# Nanobody substitutions at a helical face of a DUF2750 domain-containing protein

The binder covers a mostly helical surface of its target, a DUF2750 domain-containing protein. Acidic side chains run along one side, nonpolar ones line a groove between helices, and the target's C-terminal end forms the rim.

Target sequence: MKITNKEIEAVSQLEAFQRYEYFIKRVADSEKMYTLVDENGTFAIADIENSAVLSVWSASEFAEENVVDEWRSFSVKEITLEEFEEEIIDMIEKNNWVMNVFSIKGKSGFIVDINEFAKDLSIEMQKYH

Starting nanobody (VHH): QVQLVESGGGSVQAGGSLRLSCAASGNTFGIRAVGWFRQAPGKEREGVAALRTRSGTTYYADSVKGRFTVSLDNAKNTVYLQMNSLKPEDTALYYCAAVFLLGASKALRADKYQYWGQGTQVTVSA

Here is the predicted structure of the unmutated complex.
């Protein structure tokens, strides 16, 4: 289901933790998230305060708004929860990445480690029967 | 609120077989992995086998590969552990556990699992 322009505008005005809560609810329901990759399929990794961060969004429309400036040559990649569990969690842990959830132009996302992210998502997923 | 109940434990001579069951009830929709763990007296709890409920991917500790098989019956909300060629060192209290999100490399790590059963005893005599 494609999100509306009204929803995009409303969510973009939220603060980082509120965008994180929105992300968790949407991903628990859709079982998908989105990130950016270069032409070789390499994830877009940024540095924030000496931490390497992986940026994720709940919908492709949000990720596309971040294909600008230093990320202009990057593409949006969908990650299913199955792919996240089988491949990405290990990659995050091996490289000591943290999650940068739902950044927007001019504002960082909510910074969270993979263990806290997994707990929050797991709790939300229990609400969906 | 997920409830897990193990059954099928008991005593058997070395070389024998047992089949453990883990019946899940409550809000089980969305459980994405189930694992089997064991704890012998004076030892730390260790992962034995795990199964991803959606893909069927399985994980085994090296000590049980080729002897133990984990499987799922979706219709009964039950995960099984078939234990063949049992050895005295398999003697332990066996637990099943469930989780909603699990990474592959740590699939046998007890600290990654959220819901736990009460355990069922397996005793293997020489």
């Amino acid at each position: 289901m494609k999100i509306t322009n009204k929803e995009i505008e409303a969510v973009s005005q939220l603060e980082a933790f509120q965008r994180y809560e929105y992300f968790i609810k949407r991903v628990a329901d859709s079982e998908k998230m989105y990130t950016l990759v270069d032409e070789n399929g390499t994830f877009a990794i940024a540095d924030i305060e000496n931490s390497a961060v992986l940026s994720v969004w709940s919908a492709s429309e949000f990720a596309e708004e971040n294909v600008v400036d230093e990320w202009r040559s990057f593409s949006v990649k969908e990650i299913t929860l199955e792919e996240f569990e089988e491949e990405i969690i290990d990659m995050i842990e091996k490289n000591n990445w943290v999650m940068n959830v739902f950044s927007i132009k001019g504002k960082s996302g909510f910074i969270v480690d993979i263990n806290e992210f997994a707990k929050d998502l797991s709790i939300e997923m229990q609400k969906y029967h | 609120q997920v409830q897990l109940v193990e059954s099928g434990g008991g005593s058997v001579q070395a070389g024998g077989s047992l089949r453990l069951s883990c019946a899940a009830s409550g809000n089980t929709f969305g459980i994405r992995a189930v694992g089997w763990f064991r704890q012998a007296p004076g030892k730390e709890r260790e992962g034995v086998a795990a199964l991803r409920t959606r893909s069927g991917t399985t994980y085994y500790a090296d000590s049980v590969k080729g002897r133990f098989t984990v499987s799922l019956d979706n219709a009964k909300n039950t995960v099984y552990l078939q234990m063949n060629s049992l050895k005295p060192e398999d003697t332990a209290l066996y637990y099943c556990a469930a989780v909603f999100l699990l990474g592959a490399s740590k699939a046998l790590r007890a600290d990654k699992y959220q819901y736990w059963g009460q355990g069922t005893q397996v005793t293997v005599s020489a």

All structures and changes in binding described here come from computation, not experiment. Residues are numbered sequentially along each chain, without an antibody numbering scheme. Every substitution is in the binder, and each variant is built on and compared with the incumbent, the best design so far.

## The acidic patch, the groove and the rim

R32K replaces the binder's Arg32, a CDR1 residue that forms salt bridges with target Glu31, Glu82 and Glu85 and lies against Leu81. The variant is predicted to bind the target far worse. It yields no reliable model of the complex. Lysine keeps the charge, so the loss suggests that arginine's broad guanidinium group is needed to span several carboxylates.

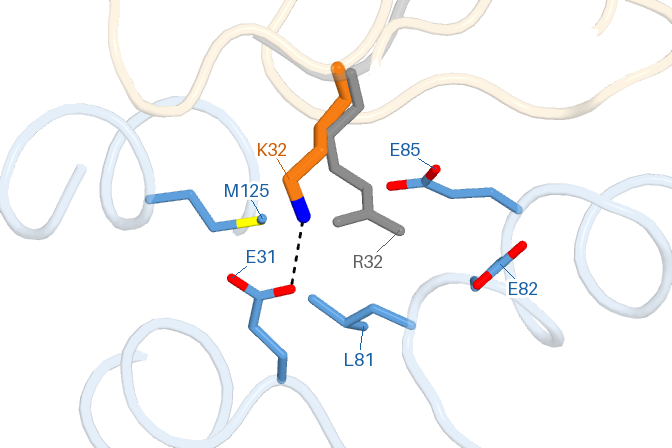
R32K beside target Glu31, Glu82 and Glu85, with the old side chain gray, the new one orange and target residues blue. The close-ups each come from a single predicted structure, whose polar contacts are dashed; a bond that most other predictions lack is treated as absent in the text.

R32Y/L101Y changes the same arginine along with CDR3's Leu101, which sits among target Leu81, Phe84, Glu85, Ile89 and Ala118. In predicted binding, this variant is severely impaired. Its position on the target is uncertain. Lost charge or a crowded groove could each be responsible.

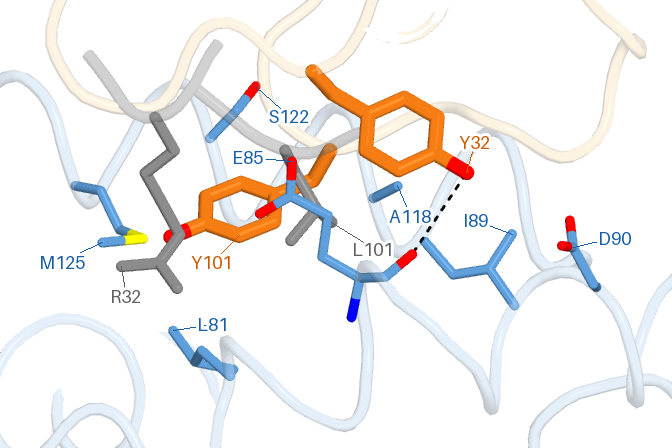
R32Y/L101Y with target Leu81, Glu85, Ile89 and Ala118.

N27G/R54G removes two side chains. Asn27 in CDR1 hydrogen-bonds to the backbone of target Gln126 and touches His129, while Arg54 in CDR2 pairs with target Glu31. Modelled binding worsens. Neither glycine keeps a stable contact, and the cost may come from either lost interaction or from looser loops.

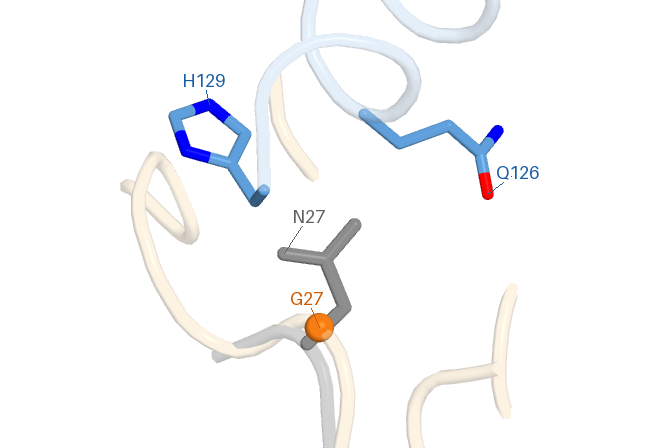
N27G near target Gln126 and His129.

F29Q/L101V alters CDR1's Phe29, which rests on target His129, and shortens binder Leu101 in the groove. The computed verdict is reduced binding. Gln29 still meets His129, and binder Phe100 gains a backbone hydrogen bond to target Ser122. Val101 touches target Ala118, Leu121 and Ser122 but leaves the Phe84 side, suggesting that it is too short to span the groove.

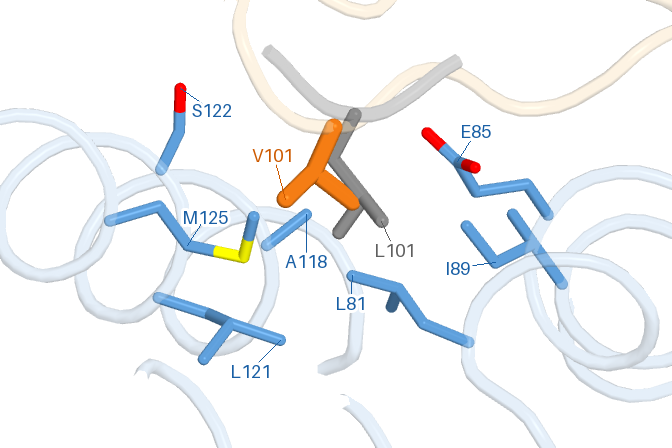
L101V among target Leu81, Ile89, Ala118, Leu121 and Ser122.

## The middle of CDR3 and the edge of CDR1

A104P changes a CDR3 alanine that makes a backbone-to-backbone hydrogen bond with target Glu85 and leans on Glu86. The variant is expected to bind much worse. No dependable bound arrangement emerges. Proline lacks an amide hydrogen and restricts the backbone, so it probably disrupts the fit of this loop.

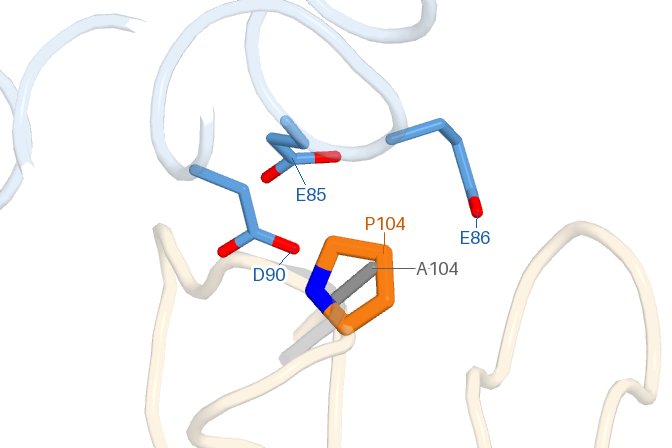
A104P beside target Glu85, Glu86 and Asp90.

G103A adds a methyl group to the neighbouring glycine, which only grazes target Glu85, Ile89 and Asp90. Binding-wise, the variant is predicted to be greatly impaired. It cannot be placed on the target with confidence, and the glycine's sparse contacts do not explain so large a loss.

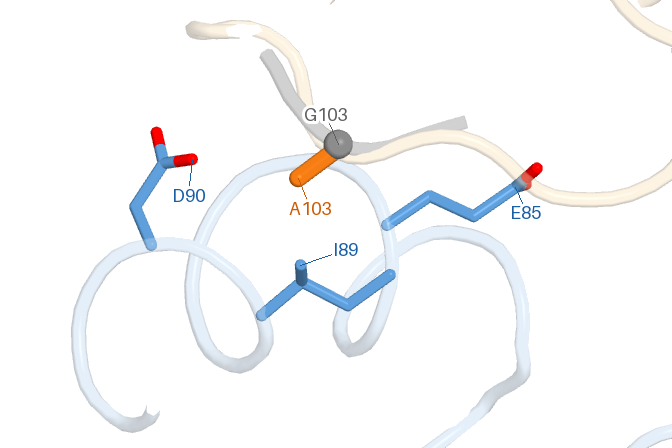
G103A laid onto the earlier design's pose, near target Glu85, Ile89 and Asp90.

N27Q lengthens the CDR1 amide that contacts the backbone of target Gln126 and lies against His129. Predicted binding holds, and the starting design remains the incumbent. Gln27 only brushes Gln126, so the asparagine's contacts appear dispensable. The earlier N27G/R54G loss may therefore reflect glycine's flexibility or the removal of binder Arg54.

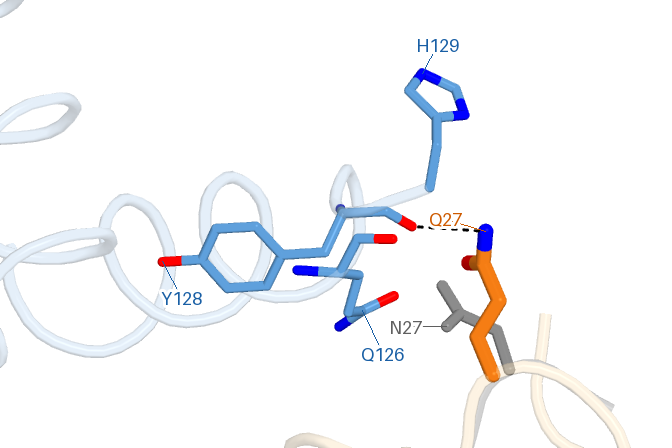
N27Q near target Gln126, Tyr128 and His129.

G103R puts a long cationic side chain where the binder's glycine skims target Glu85, Ile89 and Asp90. The modelled verdict is unchanged binding, and the substitution is not kept. Arg103 lies on Ile89 and forms salt bridges with target Asp90 and Glu93, but binder Lys106 loses its own bridge to Glu93 and contacts in the groove shift. Gains and losses may cancel. Since arginine fits, simple lack of room cannot explain the alanine result.

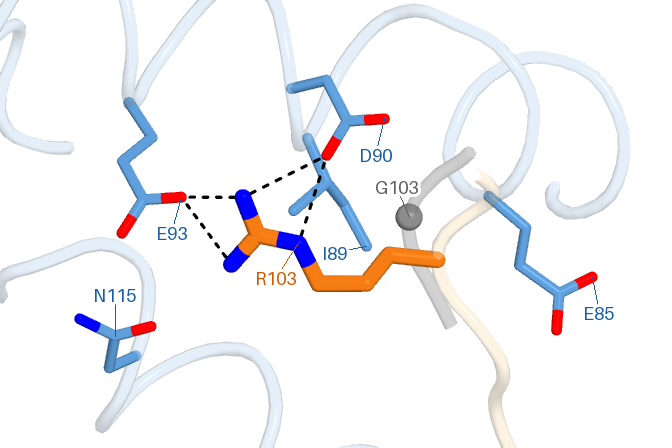
G103R with target Ile89, Asp90 and Glu93.

## CDR1 at the target's C-terminal end

G30S gives a small polar side chain to a CDR1 glycine in faint contact with target His129. The variant is predicted to bind the target far better and becomes the incumbent. Ser30 sits against target Gln126 and hydrogen-bonds to it, while binder Phe100 trades Gln126 for target Leu121. Binder Leu102 and Ala104 lose their backbone hydrogen bonds to target Glu85. A polar partner for the glutamine and a more nonpolar setting for the phenyl ring plausibly outweigh those losses.

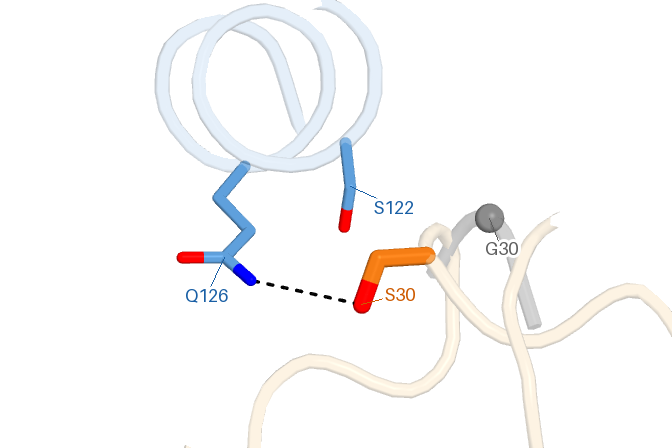
G30S near target Ser122 and Gln126, with the old binder laid onto the new pose.

F29S, made with Ser30 in place, removes the ring that rests on target His129. In computed binding, the variant is essentially unchanged, and the incumbent stays. Ser29 makes only glancing contact with target Met125, Gln126 and His129, which suggests that the ring contributes little at this rim.

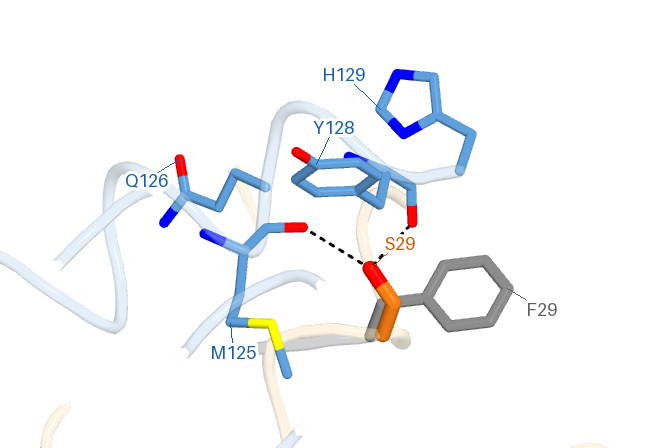
F29S near target Met125, Gln126 and His129.

## CDR2 and CDR3 along the acidic stretch

S55N/G103H changes two lightly engaged residues: Ser55 of CDR2, near target Glu82 and Glu86, and Gly103 of CDR3, near target Glu85, Ile89 and Asp90. Binding with this pair is predicted to worsen. Asn55 remains peripheral, while His103 touches target Ile89 and Glu93 and hydrogen-bonds to Asp90. Among other shifts, binder Arg32 leaves target Leu81 and binder Phe100 leaves target Leu121. The new polar contacts may come at the expense of better packing, though neither substitution can be singled out.

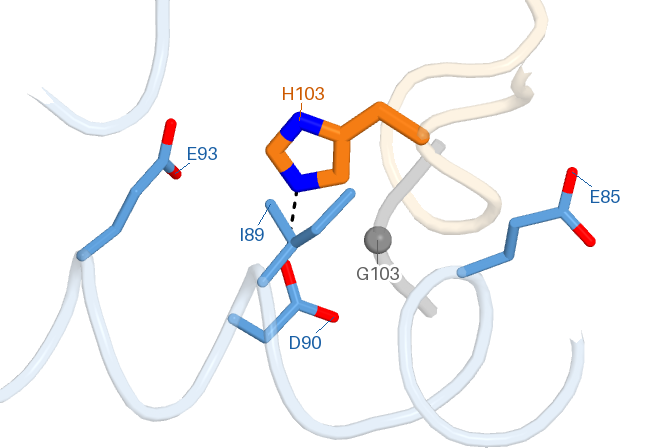
G103H with target Ile89, Asp90 and Glu93.

R52I replaces the CDR2 arginine that lies across target Glu85 and Glu86. The predicted verdict is sharply reduced binding. The complex has no trustworthy model. A branched hydrocarbon is probably a poor substitute for a flexible, positively charged side chain beside two glutamates.

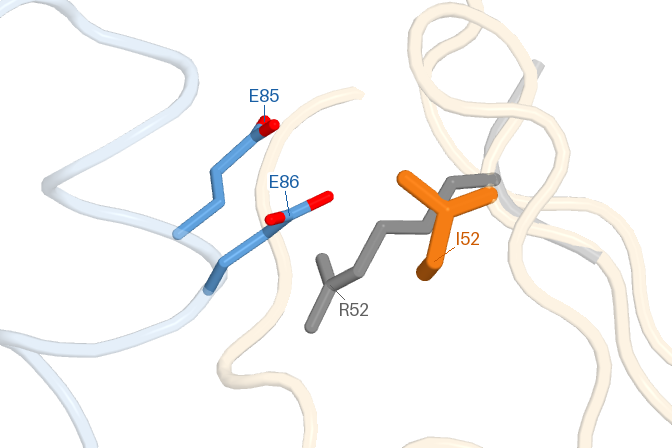
R52I beside target Glu85 and Glu86.

## CDR3 and the flanking arginines

L102V/Y115D changes two marginal CDR3 contacts, Leu102 near target Glu85 and Ile89, and Tyr115 near target Gln126. The variant is computed to bind the target better, and both substitutions join G30S in the incumbent. Val102 remains marginal and Asp115 has no lasting target contact. Binder Ser55 gains a hydrogen bond to target Glu86, while binder Arg32 and Leu101 stop packing against target Glu85. The benefit may be indirect, through loop shape, and cannot be assigned to either substitution alone.

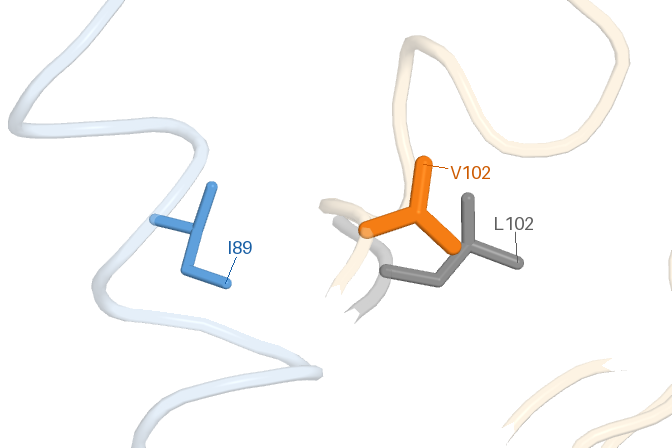
L102V near target Ile89.

L101N puts an amide in place of the leucine, which now contacts target Phe84 and Ala118. The variant's predicted binding is heavily impaired. Asn101 keeps Ala118 but loses Phe84. The likely cost is that of burying a polar group in a nonpolar site while giving up hydrophobic contact.

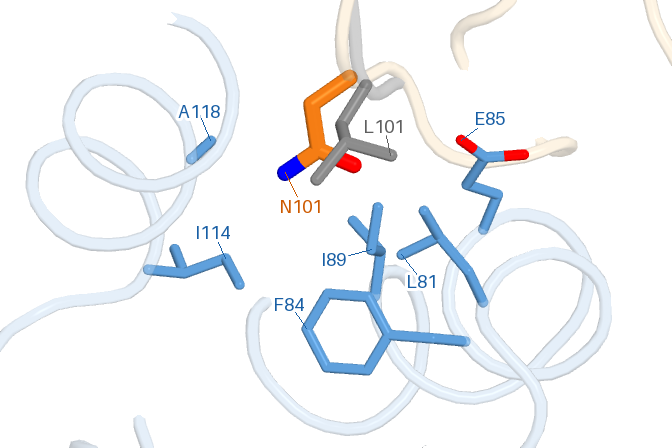
L101N among target Leu81, Phe84, Ile89 and Ala118.

R32V/F100M removes the arginine that bridges target Glu31 and Glu85 and the ring that covers target Leu121, Ser122 and Met125. Modelled binding worsens greatly. No convincing placement is found. R32K suggests that losing the arginine could be enough, so the effect of methionine remains unknown.

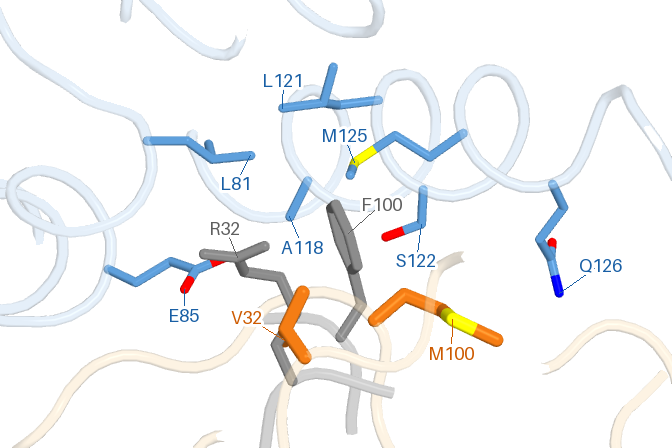
R32V/F100M with target Leu81, Glu85, Leu121, Ser122 and Met125.

A104M enlarges the alanine whose backbone now hydrogen-bonds to target Asp90. The computed verdict is weaker binding. Met104 keeps that bond but adds no contact, and binder Thr57 loses a hydrogen bond to target Glu86. The extra bulk may disturb the way CDR2 meets the helix.

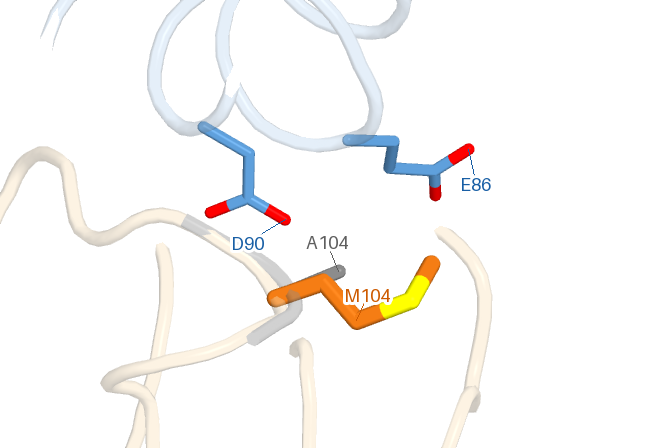
A104M beside target Glu86 and Asp90.

R52L/L101F replaces binder Arg52, which hydrogen-bonds to the backbone of target Glu85 and lies on Glu86, and binder Leu101, which meets target Phe84 and Ala118. The variant is predicted to bind the target worse. Phe101 reaches widely, to target Phe84, Glu85, Ile89, Phe117, Ala118 and Leu121, but Leu52 scarcely reaches Glu86. Given R52I, the missing arginine is the likelier cause, and phenylalanine alone is untested.

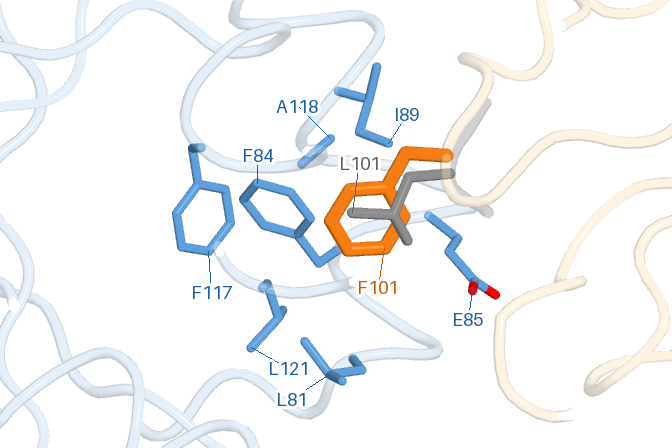
L101F among target Phe84, Ile89, Phe117, Ala118 and Leu121.

## The whole interface

The best design overall is G30S/L102V/Y115D. It is predicted to bind far better than the starting nanobody, and its interface is modelled with confidence.

Final sequence: QVQLVESGGGSVQAGGSLRLSCAASGNTFSIRAVGWFRQAPGKEREGVAALRTRSGTTYYADSVKGRFTVSLDNAKNTVYLQMNSLKPEDTALYYCAAVFLVGASKALRADKYQDWGQGTQVTVSA

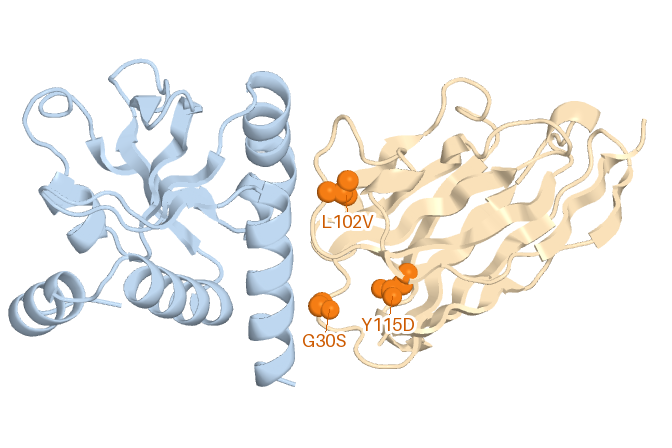
The final complex, with the target pale blue, the binder pale orange and the side chains that differ from the start as orange spheres.

The predictions favor a binder that meets the target's glutamates with arginine and its groove with nonpolar side chains. Binder Arg32 bridges target Glu31 and Glu85, and even lysine does not replace it. Binder Arg52 covers target Glu85 and Glu86, where both variants with aliphatic replacements fare worse. Position 101 appears to need a hydrophobic side chain with at least leucine's reach. In the final model, binder Phe100 also covers target Leu121 and Met125, the binder's Ser55, Thr57 and Ser105 hydrogen-bond to target Glu86 or Asp90, and its Lys106 and Lys112 pair with target Glu93, although none of these positions is tested alone.

Elsewhere on the binder, the predictions favor serine over glycine at 30, even though its bond to target Gln126 is not a steady feature of the final model, and they favor Val102 and Asp115 as a pair. The rim is more forgiving, accepting glutamine at 27 and serine at 29. The changes to avoid are loss of either central arginine, asparagine at 101, alanine at 103, and proline or methionine at 104. Added contacts do not by themselves improve predicted binding when existing ones are displaced.